The binder covers a surface of a bacterial DUF1871 family protein where loops and helices present hydrophobic side chains, exposed backbone and several acidic residues.

Target sequence: MHDRRTHAKRITDEIRQVLIEQWDPIGVMDDPEWPRDEYDSYIGELYRYLARGESAEFIARHLCHLEESMMGLGRLPESVRLPVARALKAIDVSPRE

Starting design, a helical minibinder of 74 residues: SEEVRELYRALLKAAPDEEGRFAAREALEEAVRVVRNGTEEDIERFLESVRDVLSPEMVAFMELIVAELRREAQ

Target Ile26, Trp34, Met70, Met71 and Leu73 supply much of the nonpolar surface, while Asp30, Asp37, Glu38 and Glu68 add negative charge. All structures and binding effects here are computed, reflecting a model's judgment of the interface rather than any measurement. Each step edits the baseline, the best binder so far.

## Step 1: Alanine to glycine

What does A24G do in binder helix 2? It is predicted to weaken binding greatly. Binder Ala24 has no steady contact with the target, and the model cannot place the variant reliably. Contacts do not explain the loss, though glycine's flexibility may destabilize the helix.

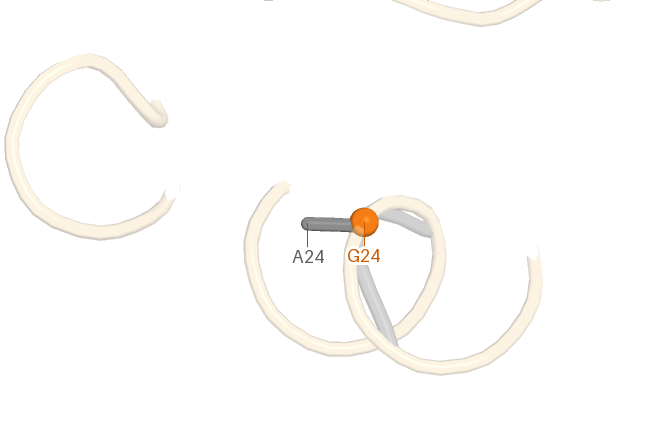
A24G is laid onto the baseline pose, with the old side chain gray and the new residue orange; target residues, blue in close-ups, are too distant to appear. These views use one predicted model apiece and draw its polar contacts as dashes; only those that persist from model to model count as bonds in the text.

## Step 2: Two branched replacements

How does L12T+L69I fare? It ranks far worse. In the baseline, binder Leu12 in helix 1 rests against target Ile26 and Trp34, and binder Leu69 in helix 4 meets target Gly72. The variant's placement is uncertain. Small, polar threonine may cover the hydrophobic patch poorly, but either edit could be responsible.

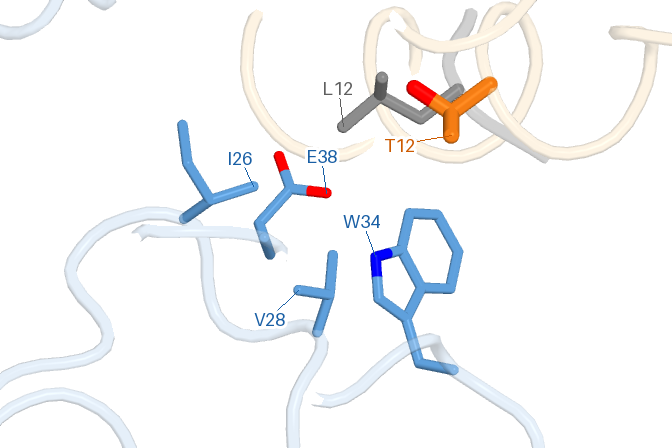
L12T is shown with target Ile26, Val28, Trp34 and Glu38.

## Step 3: A loop and helix 2

What follows from P16A+L28Q? The pair is predicted to be strongly deleterious. Binder Leu28 lies against target Met71, whereas binder Pro16, in a loop, makes no lasting contact. No dependable arrangement emerges for the variant, and the cost of removing a rigid proline cannot be separated from that of adding a polar amide.

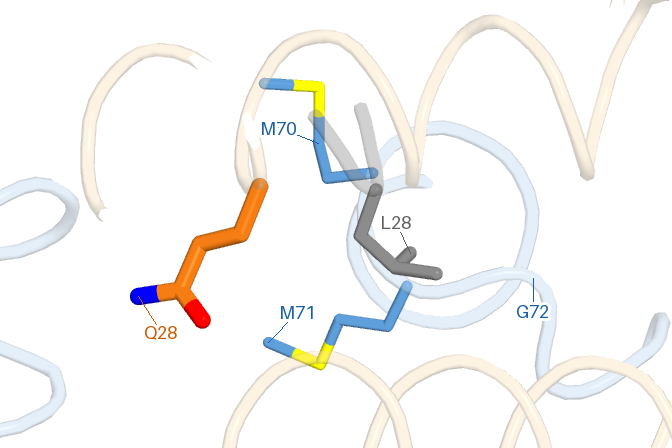
L28Q is overlaid on the baseline pose beside target Met70, Met71 and Gly72.

## Step 4: Near both chain ends

Does S1L+L69F change the ranking? Yes, it ranks worse. Binder Ser1 forms a backbone-to-backbone hydrogen bond with target Leu73, next to where binder Leu69 touches target Gly72. Leucine could make the same bond, so crowding by the larger side chains is one possibility, although the new contacts are unresolved.

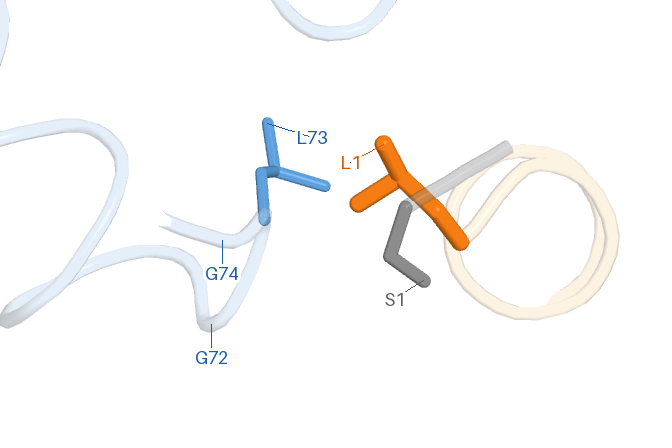
S1L appears with target Gly72, Leu73 and Gly74.

## Step 5: Relocating a positive charge

What is the effect of Y8R+R36Q? The variant is less likely to bind, by the model. The edits remove binder Tyr8, which contacts target Ile26 and Met71, and binder Arg36, which forms a salt bridge with target Glu68. Their replacements cannot be located reliably, but charged arginine seems a poor substitute for a ring among nonpolar partners.

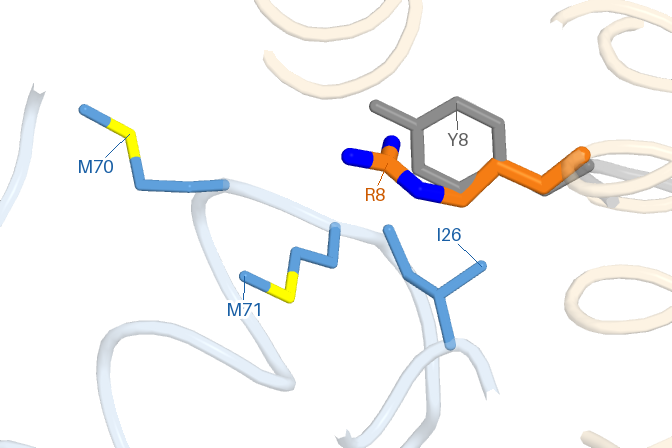
Y8R is drawn with target Ile26, Met70 and Met71.

## Step 6: Tyrosines on helix 2

How does the model judge E29Y+R36Y? It predicts severely impaired binding. Binder Glu29 originally leans on target Met70, and binder Arg36 pairs with target Glu68. Two bulky rings may fit less readily than these flexible chains, though the model offers no trustworthy geometry to check.

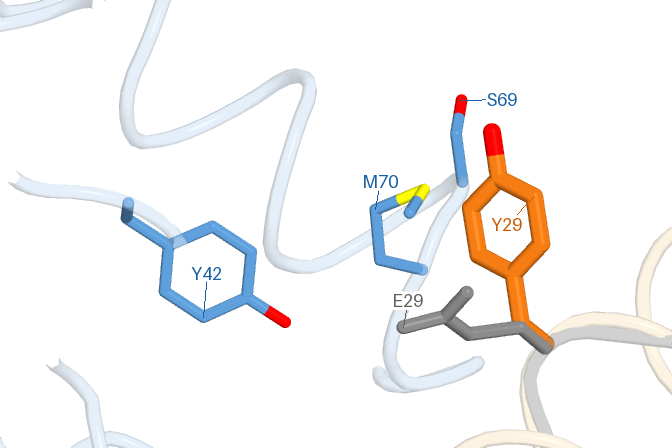
E29Y is superimposed on the baseline pose near target Tyr42, Ser69 and Met70.

## Step 7: Valine to tryptophan

What happens with V32W alone? It ranks far below the baseline. Binder Val32, in helix 2, sits against target Ser69. With tryptophan the binder finds no clear placement, suggesting that this site lacks room for a large ring.

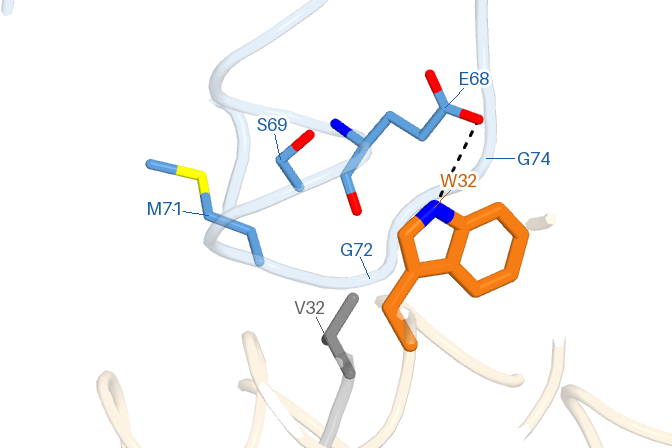
V32W is shown among target Glu68, Ser69, Met71, Gly72 and Gly74.

## Step 8: Size and polarity

Where does L12V+V32N rank? Far worse than the baseline. Valine shortens the binder's reach toward target Ile26 and Trp34, while asparagine makes the side chain facing target Ser69 polar. Either could loosen the packing, but the modelled complex is too uncertain to say.

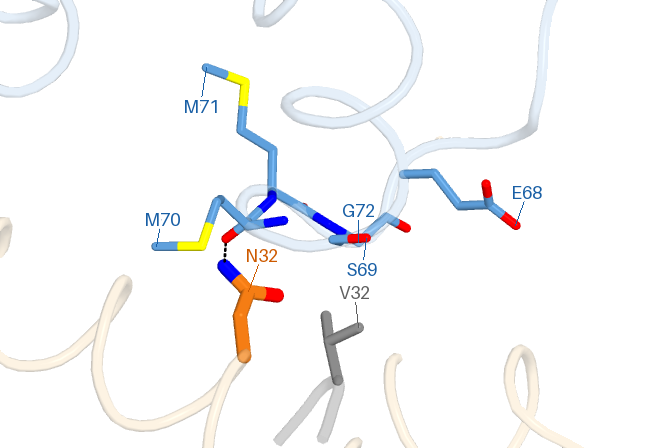
V32N appears beside target Glu68, Ser69, Met70, Met71 and Gly72.

## Step 9: Leucine to tyrosine

What does L12Y do by itself? It is predicted to be highly deleterious. Binder Leu12's fit against target Ile26 and Trp34 gives way to an ill-defined complex. Together with the threonine and valine variants, this suggests that leucine's particular size and shape matter.

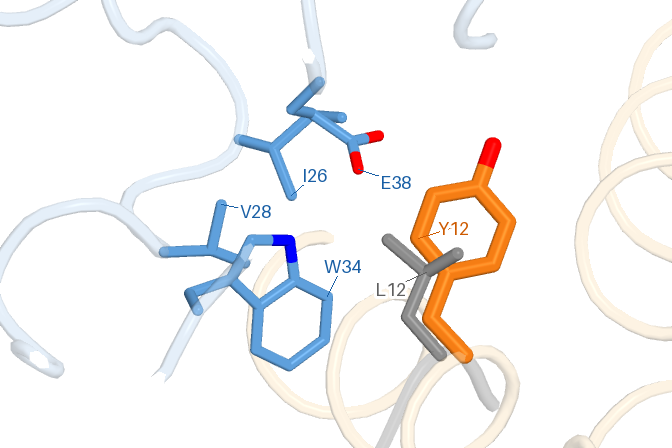
L12Y is drawn with target Ile26, Val28, Trp34 and Glu38.

## Step 10: Enlarging two valines

How does V4L+V53I compare? It is predicted to weaken binding. Binder Val4 in helix 1 only grazes target Met71, Gly72 and Leu73, and binder Val53 in helix 3 has no consistent target partner. The variant's position is unclear, and these sparse contacts leave the result unexplained.

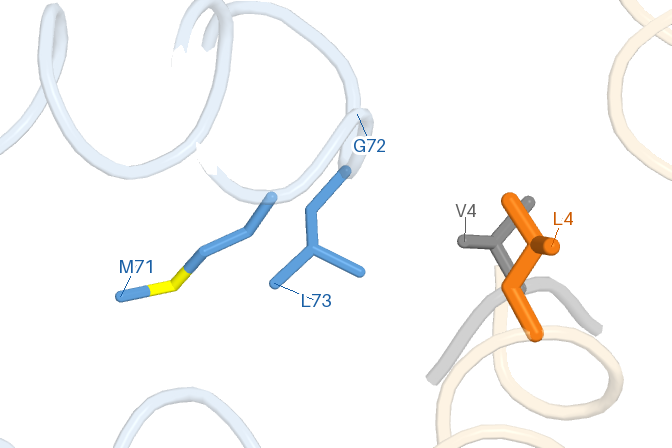
V4L is shown near target Met71, Gly72 and Leu73.

## Step 11: A hydroxyl and a charge

What comes of Y8F+A73R? Binding becomes much less likely, by the model. Phenylalanine keeps the binder ring that meets target Ile26 and Met71 but lacks its hydroxyl, while binder Ala73 in helix 4 has no stable contact to lose. The hydroxyl may matter, but without a reliable structure or a single edit, the added arginine remains a suspect too.

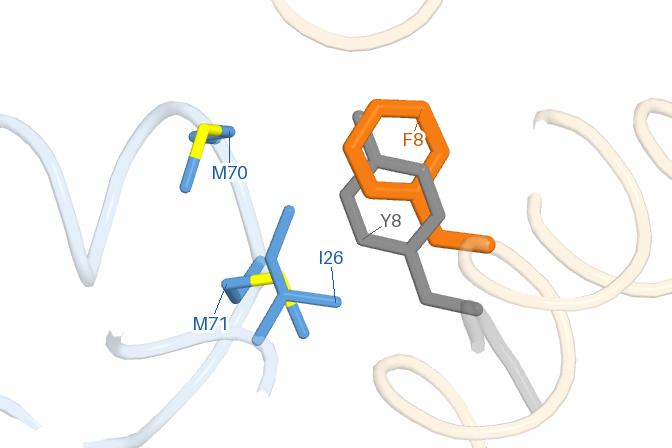
Y8F appears with target Ile26, Met70 and Met71.

## Step 12: Two phenylalanines

And what about Y8F+L69F? This pair ranks worse than the baseline. It alters binder side chains facing target Ile26, Met71 and Gly72, and leaves the docking uncertain. Each edit has now appeared in two unfavorable pairs, which casts doubt on both without isolating either.

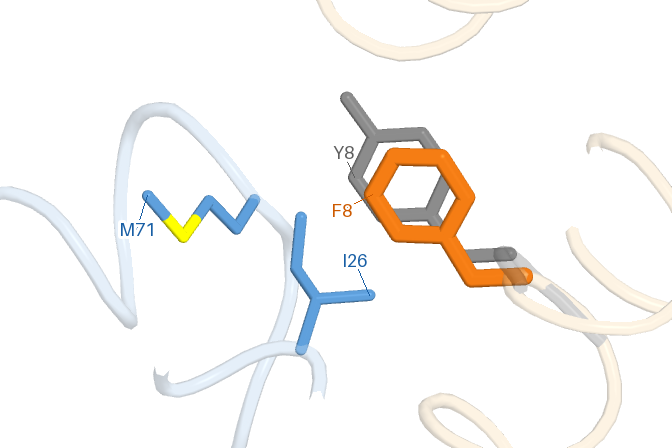
Y8F is drawn beside target Ile26 and Met71.

## Step 13: Shifting bulk along helix 1

How does V4L+Y8A perform? It is predicted to impair binding sharply, so the starting design remains the baseline. Alanine removes the binder ring covering target Ile26 and Met71. A larger residue one turn away probably cannot fill that gap, though the variant yields no dependable contacts.

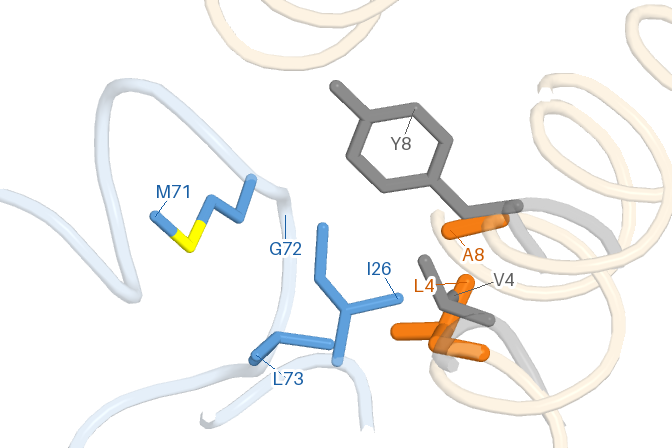
V4L+Y8A is shown with target Ile26, Met71, Gly72 and Leu73.

## Step 14: Arginine to lysine

Does R9K in helix 1 make a difference? It is predicted to strengthen binding and becomes the baseline. Like arginine, binder Lys9 hydrogen bonds to the backbone of target Gly27 and forms a salt bridge with target Asp30. It also nestles against target Gly27 and Val28. The slimmer side chain may fit more closely, apparently outweighing a lost salt bridge between binder Lys13 and target Asp31.

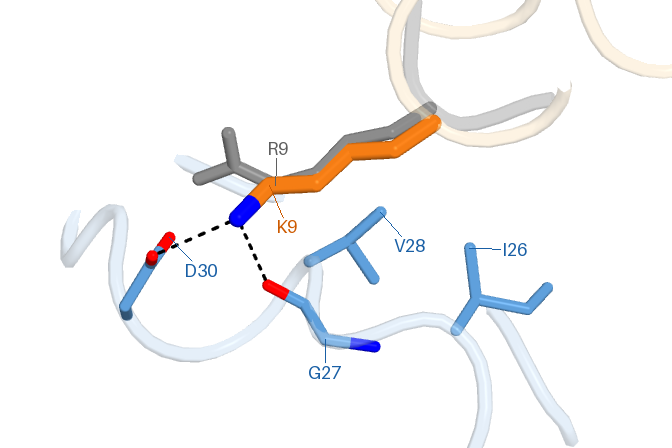
R9K appears with target Ile26, Gly27, Val28 and Asp30.

## Step 15: Lysine and glutamate

What does R5K+L28E bring? The pair ranks better and is carried forward. Binder Lys5 retains arginine's packing against target Ile26 and Leu73 but loses its hydrogen bond to the Ile26 backbone. Binder Glu28 touches target Met71, as leucine does. Elsewhere, binder Lys9 gains contact with target Ile26, and binder Arg36 stops packing against target Glu68. These mixed changes do not clearly explain the gain.

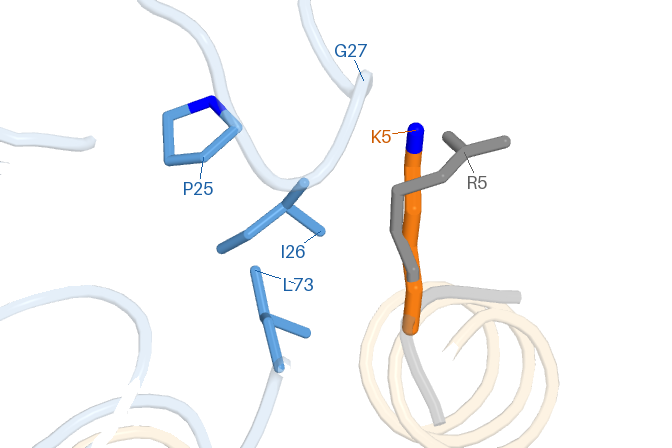
R5K is drawn with target Pro25, Ile26, Gly27 and Leu73.

## Step 16: Replacing two glutamates

How does E18R+E28Q fare in helix 2? It is predicted to be beneficial, and both edits enter the baseline. Binder Glu18 puts negative charge near target Asp37, and arginine turns that likely repulsion into a salt bridge. Binder Gln28 stays against target Met71 and adds a hydrogen bond to its backbone, plausibly because an amide can donate where a carboxylate cannot.

Binder Val32 also gains contact with target Gly72, while binder Arg36 loses its salt bridge with target Glu68. Both edits make chemical sense, but their shares of the gain are unknown.

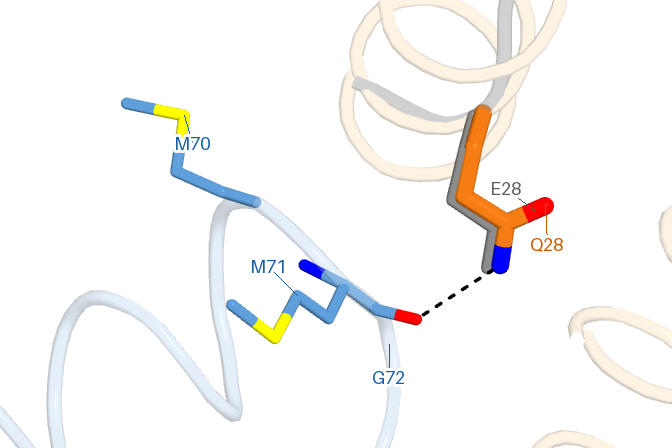
E28Q is shown beside target Met70, Met71 and Gly72.

## Step 17: Helices 1 and 4

What is the result of K5R+A60E? It is predicted to improve binding and becomes the baseline. Binder Arg5 regains the hydrogen bond to the backbone of target Ile26 and still lies against Ile26 and Leu73, while binder Lys9 loses its Ile26 contact. Binder position 60 has no steady target partner as either residue. The restored bond may help, but so might an indirect effect of Glu60.

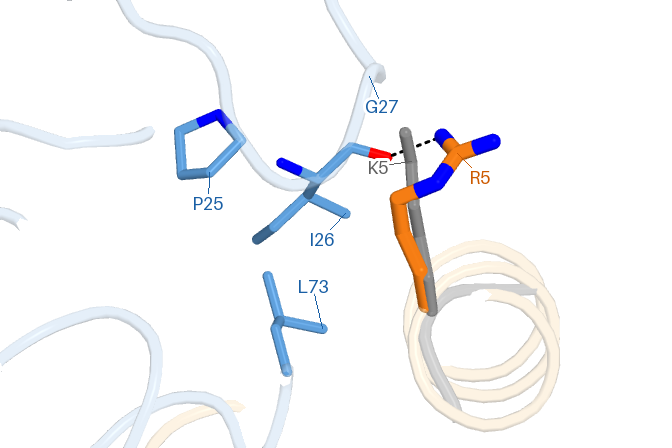
K5R appears with target Pro25, Ile26, Gly27 and Leu73.

## Step 18: Helices 2 and 4

Where does Q28L+E72Q land? It ranks far worse, and the baseline stands. Binder Leu28 still touches target Met71, but its side chain cannot hydrogen bond to the backbone. Target Gly72 loses both its packing with binder Val32 and its glancing contact with binder position 72. The missing bond is a plausible cause, although E72Q may contribute. Glutamine's poor showing alongside P16A in step 3 could reflect that partner edit or the different background.

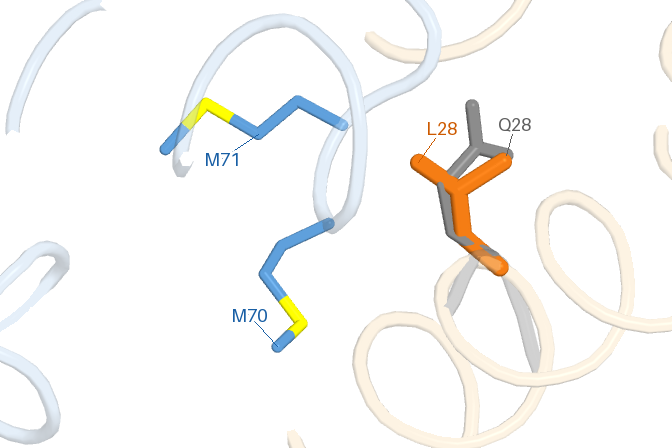
Q28L is drawn with target Met70 and Met71.

## What this target wants from a binder

The best design comes from step 17. It differs from the start by R9K+E18R+L28Q+A60E and ranks far better, with a confidently predicted interface.

Final sequence: SEEVRELYKALLKAAPDREGRFAAREAQEEAVRVVRNGTEEDIERFLESVRDVLSPEMVEFMELIVAELRREAQ

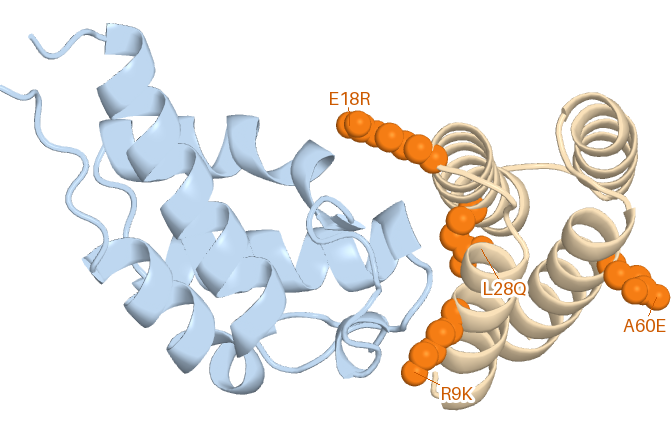
The final complex shows the target in pale blue and the binder in pale orange, with side chains that differ from the start as orange spheres.

The predictions favor an interface carried by binder helices 1 and 2. On helix 1, they favor Tyr8 and Leu12 covering target Ile26, Met71 and Trp34, with binder Lys9 reaching target Gly27 and Asp30. Binder position 5 accommodates either long, basic side chain, with arginine adding a hydrogen bond to target backbone.

On helix 2, they favor a positive residue at position 18 opposite target Asp37, a glutamine at 28 that both touches target Met71 and bonds to its backbone, and a compact valine at 32. Binder Arg21 against target Trp34 and Pro35, and binder Arg25 paired with target Glu38, also belong to the modelled interface but are never varied.

Single edits argue against glycine at binder position 24 and large rings at 12 or 32. Paired edits, less decisively, argue against replacing Tyr8, shortening Leu12 or leaving an acid facing target Asp37.